Designing a nanobody against an acyl carrier protein

The target is an acyl carrier protein from Actinomycetes, a type of small protein that holds growing acyl chains during biosynthesis.

Target sequence: MSPSPVVRTDAAGIADWLHGRIAAFADLAPDSFTDEARFTDLGFTSVYALVLCGEIEDTFGIEVEPNMIWDYPTVRELAAALAELP

Starting nanobody: QVQLQESGGGLVQAGGSLRLSCAASGSVTSDDAMGWYRQAPGKQREFVAISDGDETEYAGSVKGRFTISRDNAKNTVYLQMNSLEPEDTAVYYCNVLMSSRFYWGQGTQVTVSA

The site is mostly helical. It includes the target's nonpolar F25, V47, L50 and V51, then C53 and G54, and the acidic E55, E57, D58 and E63. Nanobody numbering is sequential along the chain, and all mutations are in the nanobody. Every structure and outcome here is computed, so even plausible effects on binding remain unmeasured predictions.

Variant 1. In CDR2, D52 grazes target V47 and Y58 grazes target F25, while F102 in CDR3 packs against target V51, G54 and E55. How does D52G+Y58H+F102W fare? Result: It scores far below the starting design, with no reliable pose. Tryptophan may be too bulky against the helix, but the three mutations cannot be separated.

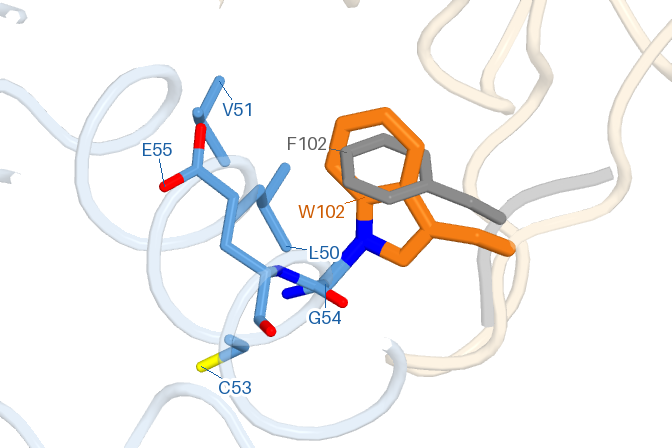
F102W beside target L50, V51, C53, G54 and E55, with the old side chain gray, the new one orange and target residues blue. These views use one predicted model apiece and draw its polar contacts as dashes; the text follows the consensus of the predictions, so the two can differ.

Variant 2. A59 in CDR2 brushes target F25, and F102 lies over target V51, G54 and E55. What follows from A59R+F102A? Result: The variant ranks far lower than the start and has no dependable placement. Alanine may give up the ring's packing without compensation, or arginine may crowd target F25.

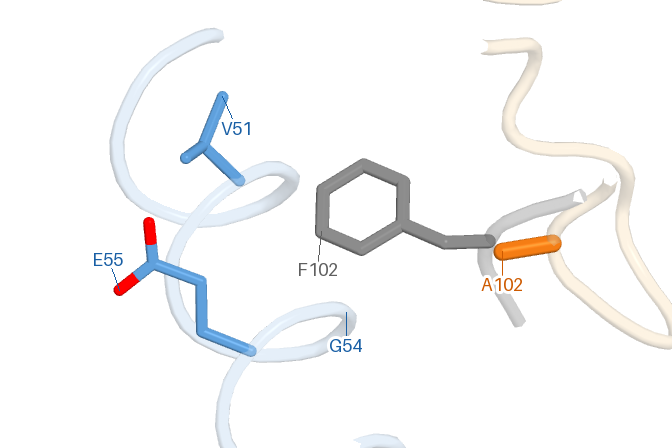
F102A laid onto the earlier design's pose, with target V51, G54 and E55.

Variant 3. Y58 skims target F25, S100 in CDR3 hydrogen-bonds to the backbone of target V64, and F102 covers target G54 and its neighbours. Where does Y58R+S100T+F102P rank? Result: It ranks higher and becomes the current lead. T100 keeps the hydrogen bond and adds packing on target C53 and P66, plausibly through its extra methyl group. P102 meets target G54, E57 and D58, and framework W104 now packs on and hydrogen-bonds to target D58. R58 still only skims F25, and nanobody E55 loses its hydrogen bond to target S46. Proline may shape CDR3 favourably, though no mutation is isolated.

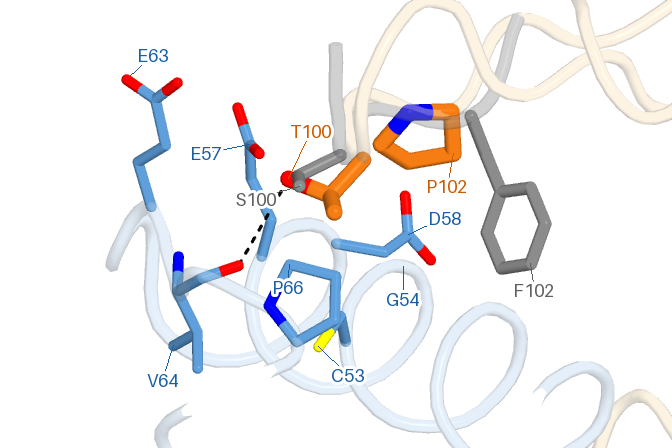
S100T+F102P with target C53, G54, E57, D58, V64 and P66.

Variant 4. D52 grazes target V47, while in CDR3, L97 rests on target L50 and R101 on target E57. What does D52N+L97G+R101V do? Result: It is far inferior by the score, and no convincing complex forms in the model. Losing both a hydrophobic side chain and a positive charge beside an acidic patch is a likely cause.

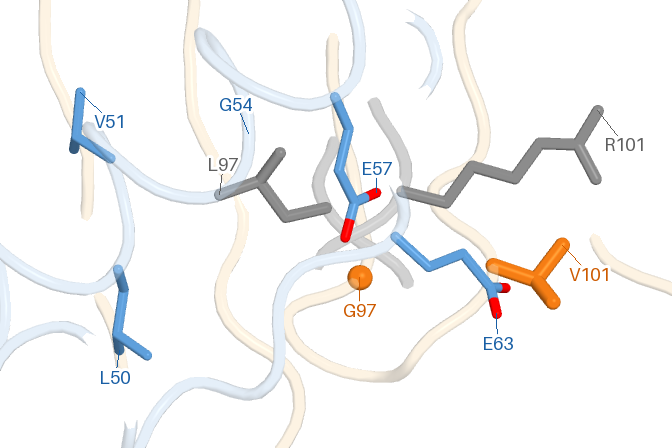
L97G+R101V with target L50, V51, G54, E57 and E63.

Variant 5. D31 in CDR1 has no lasting target contact, and S99 in CDR3 just reaches target L50. How does D31N+S99R compare? Result: It scores above the current lead and replaces it. R99 forms salt bridges with target E63 and E65, while P102 loses its packing on target G54. The new charge pairs probably help. N31 remains out of contact, though removing a negative charge may also suit this acidic target.

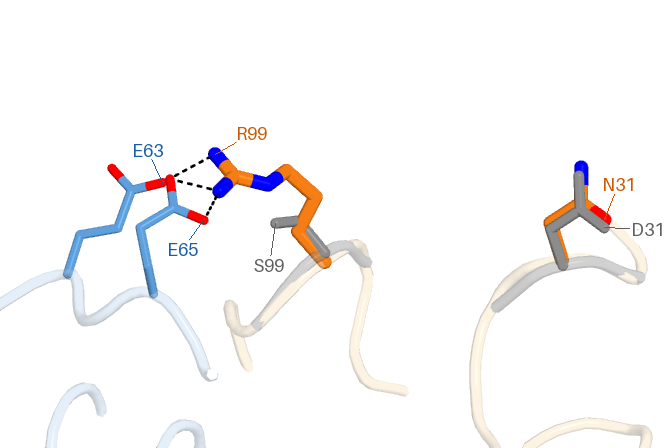
D31N+S99R with target E63 and E65.

Variant 6. R58 brushes target F25, and L97 packs on target L50. T100 sits against target C53 and P66, and in the current lead it hydrogen-bonds to target E57. What happens with R58Y+L97I+T100S? Result: The variant ranks far lower. Y58 and I97 keep similar contacts, but S100 drops the packing and bonds to the target V64 backbone instead. The R99 bridge to target E63 and P102 packing on target D58 also vanish. CDR2 gains contacts with target S46 and V47, which apparently cannot offset the CDR3 losses.

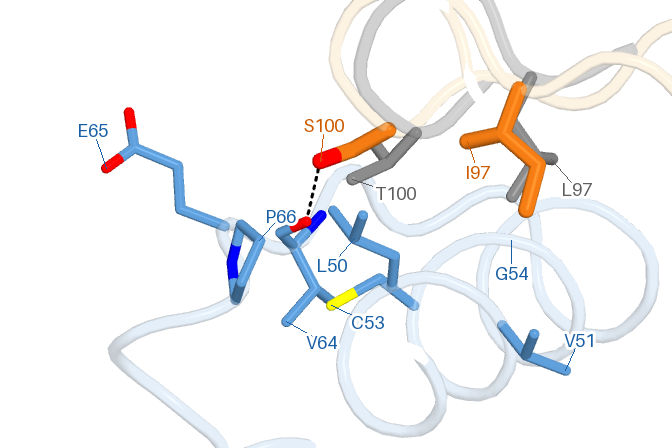
L97I+T100S with target L50, C53, V64 and P66.

Variant 7. R99 pairs with target E63 and E65, and R101 both packs on and forms a salt bridge with target E57. How does R99K+R101V score? Result: It scores below the current lead. K99 merely grazes target L50, and V101 hardly reaches target E57. Lysine keeps the charge but not the bridges, perhaps because it lacks arginine's reach and broad hydrogen-bonding tip.

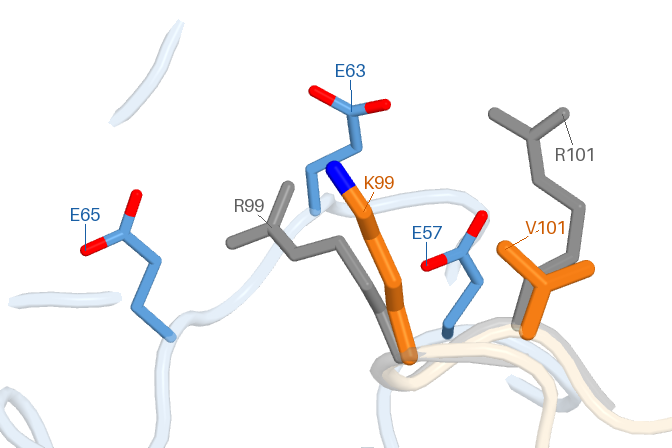
R99K+R101V with target E57, E63 and E65.

Variant 8. In CDR2, T56 makes no stable contact and E57 lies against target F25 and V47. R99 bridges to target E63 and E65. What comes of T56Y+E57Q+R99G? Result: By the score it is far inferior, with no trustworthy pose. Glycine cannot make the salt bridges, although the CDR2 mutations may share the blame.

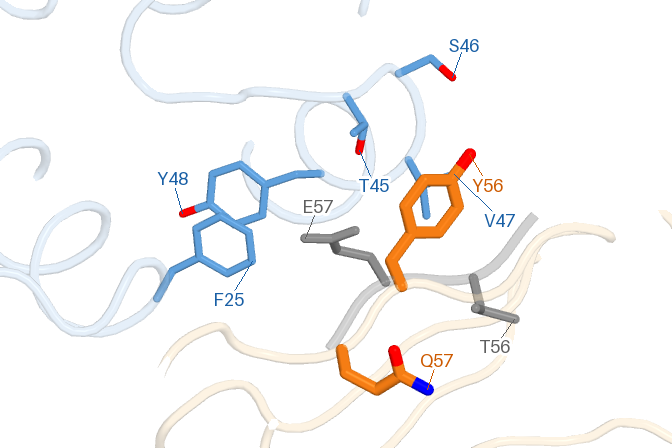
T56Y+E57Q laid onto the earlier design's pose, with target F25, T45, V47 and Y48.

Variant 9. D52 and R58 lightly touch target V47 and F25 respectively, and P102 packs on target E57 and D58. Where does D52N+R58Y+P102I land? Result: It ranks far lower, and its position on the target is uncertain. Since the other two residues make so little contact, a CDR3 reshaped by losing proline is a reasonable suspect.

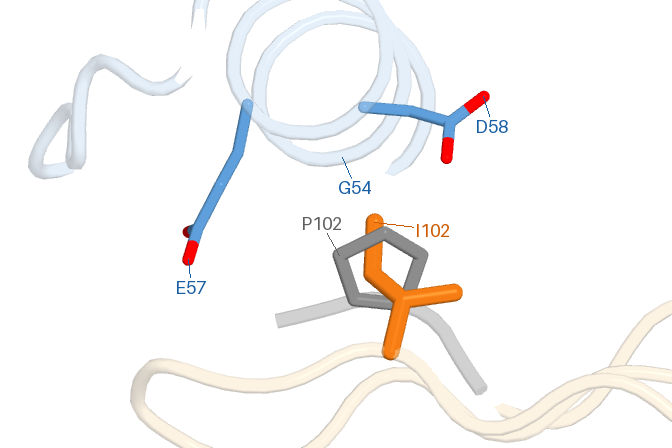
P102I laid onto the earlier design's pose, with target G54, E57 and D58.

Variant 10. T56 has no regular partner, and P102 rests against target E57 and D58. What is the effect of T56A+P102L? Result: The variant scores far below the current lead. A56 is also out of contact. L102 packs on target G54 instead, and R99 loses its bridge to target E63, suggesting that position 102 influences how the rest of the loop sits.

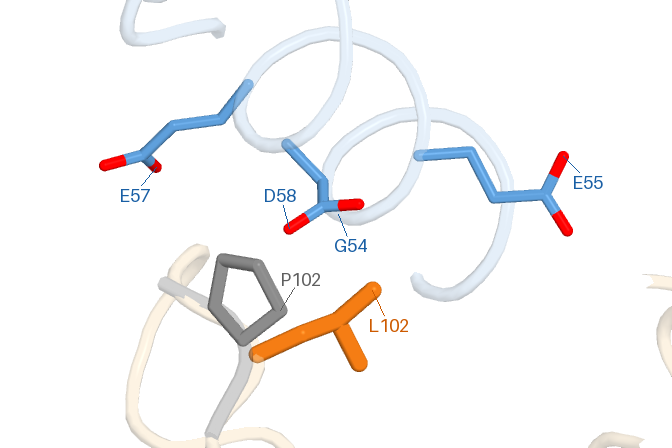
P102L with target G54, E55, E57 and D58.

Variant 11. N31 makes no lasting contact, T100 engages target C53, P66 and E57, and P102 meets target E57 and D58. How does N31G+T100S+P102F do? Result: It is far inferior by the score. G31 gains nothing, F102 regains its original contacts with target V51, G54 and E55, and S100 only skims the surface. The R99 bridge to target E63, the R101 bridge to target E57 and W104 packing on target D58 all disappear. T100 and P102 therefore seem to support their neighbours' contacts.

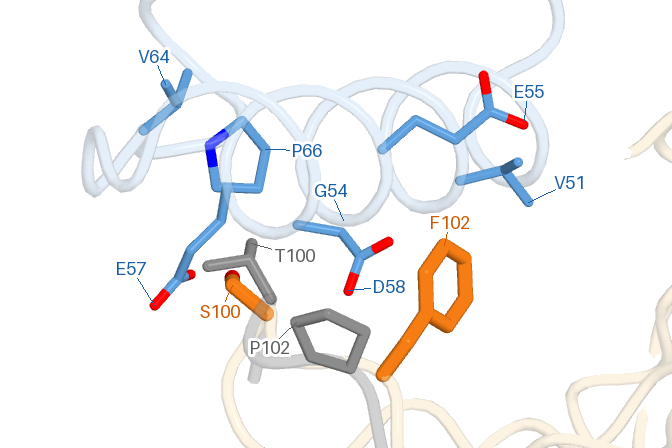
T100S+P102F with target V51, G54, E55, E57, D58 and P66.

Variant 12. T56 lacks a steady contact, L97 lies on target L50, and P102 on target E57 and D58. What about T56H+L97F+P102S? Result: It ranks far lower, and the model settles on no clear pose. Phenylalanine may overfill the space by target L50, while serine may loosen the loop.

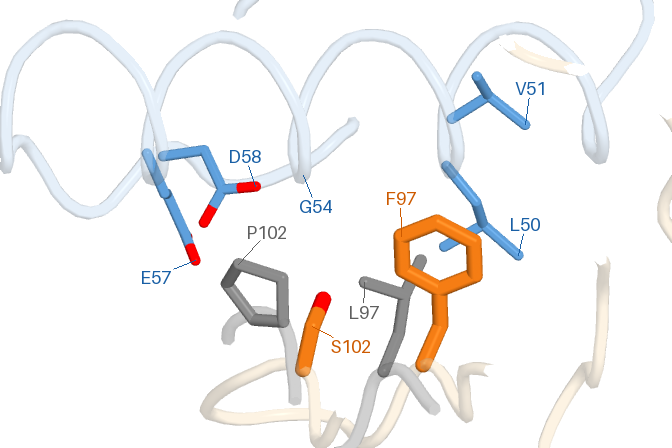
L97F+P102S with target L50, V51, G54, E57 and D58.

Variant 13. Nanobody E57 packs on target F25 and V47, L97 on target L50, and P102 on target E57 and D58. How does E57I+L97F+P102K rank? Result: It scores far below the current lead, without a reliable placement. Lysine might seem suited to the nearby acids, but any benefit is apparently outweighed by losing proline or by the other mutations.

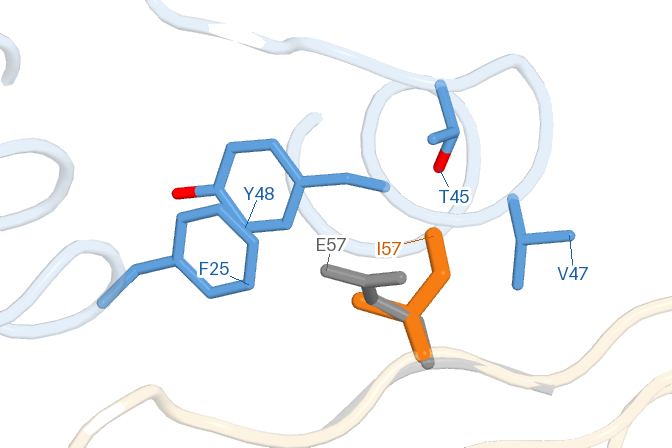
E57I laid onto the earlier design's pose, with target F25, T45, V47 and Y48.

Variant 14. T100, R101 and P102 all contact target E57, with T100 also touching target C53 and P66, and P102 target D58. What does T100N+R101Y+P102L bring? Result: The variant ranks far lower and yields no credible pose. It removes a methyl group, a charge and a backbone constraint together, any of which could matter.

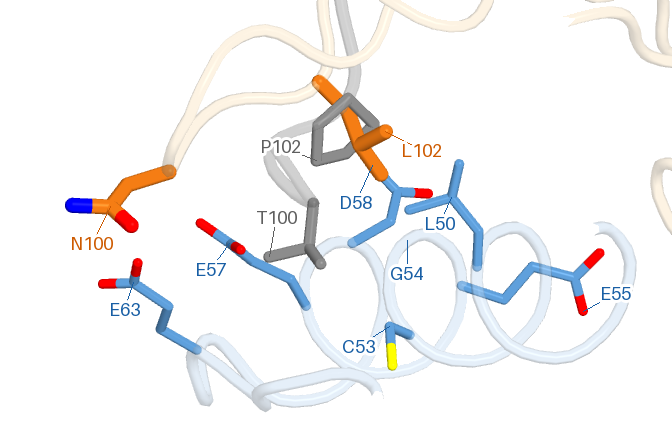
T100N+P102L laid onto the earlier design's pose, with target C53, G54, E57 and D58.

Variant 15. A33 in CDR1 grazes target L50, and R101 pairs with target E57. How does A33K+R101G perform? Result: It is far inferior by the score, and its docking is unresolved. Glycine forfeits the salt bridge, and lysine may fit poorly beside the nonpolar target L50.

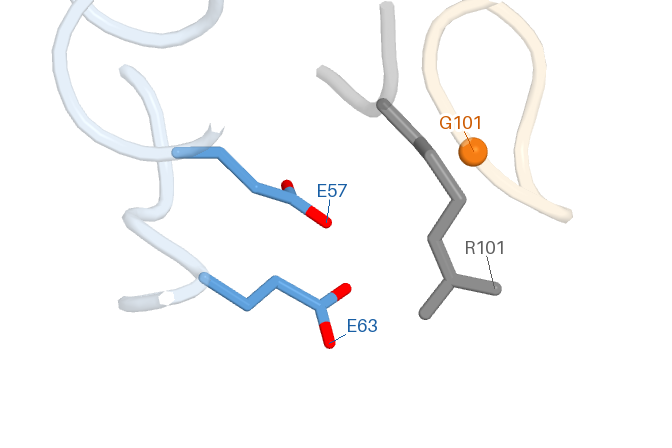
R101G laid onto the earlier design's pose, with target E57 and E63.

Variant 16. I50 in CDR2 packs on target V51, D52 brushes target V47, and M98 in CDR3 has no stable contact. Where does I50V+D52H+M98I stand? Result: It scores above the current lead and takes its place. V50 touches both target V47 and V51, H52 packs on target L50, and I98 stays out of contact. Framework F47 gains target Y48, and L97 gains target G54. A smaller residue at 50 and a ring replacing the acid at 52 may seat the nanobody more snugly on this nonpolar patch.

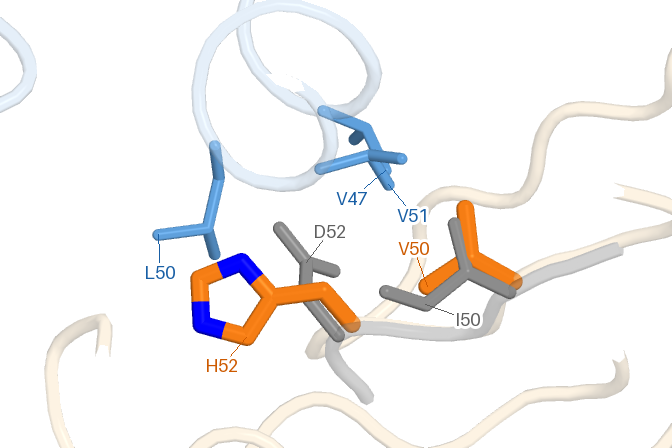
I50V+D52H with target V47, L50 and V51.

The best design overall is variant 16, which carries D31N+I50V+D52H+Y58R+M98I+S99R+S100T+F102P. It ranks far higher than the start, with a confidently predicted interface.

Final nanobody: QVQLQESGGGLVQAGGSLRLSCAASGSVTSNDAMGWYRQAPGKQREFVAVSHGDETERAGSVKGRFTISRDNAKNTVYLQMNSLEPEDTAVYYCNVLIRTRPYWGQGTQVTVSA

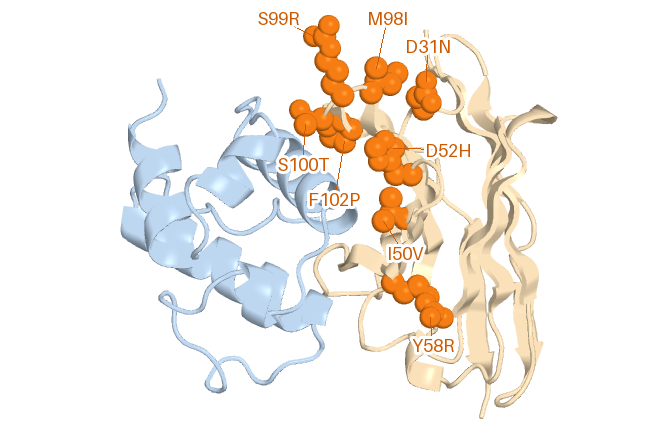
The final complex, with the target pale blue, the nanobody pale orange and side chains that differ from the start as orange spheres.

The predictions favor covering the target's nonpolar F25, V47, Y48, L50 and V51 with well-fitted hydrophobic or ring side chains: nanobody F47, V50, H52 and L97. Polar anchors surround them, with nanobody Y37 bonding to target E55, nanobody E55 to target S46, R45 to target R21 and D58, and G60 to the target F25 backbone.

Toward the acidic side, they favor threonine at 100 against target C53 and P66, and proline at 102 with W104 beside target D58. Arginine is preferred at 99 and 101, near target E63, E65 and E57, although their salt bridges are not evident in the final model. The predictions argue against replacing P102, T100, L97 or either of these arginines. Every mutation was tested in combination, so these preferences for single positions remain inferences.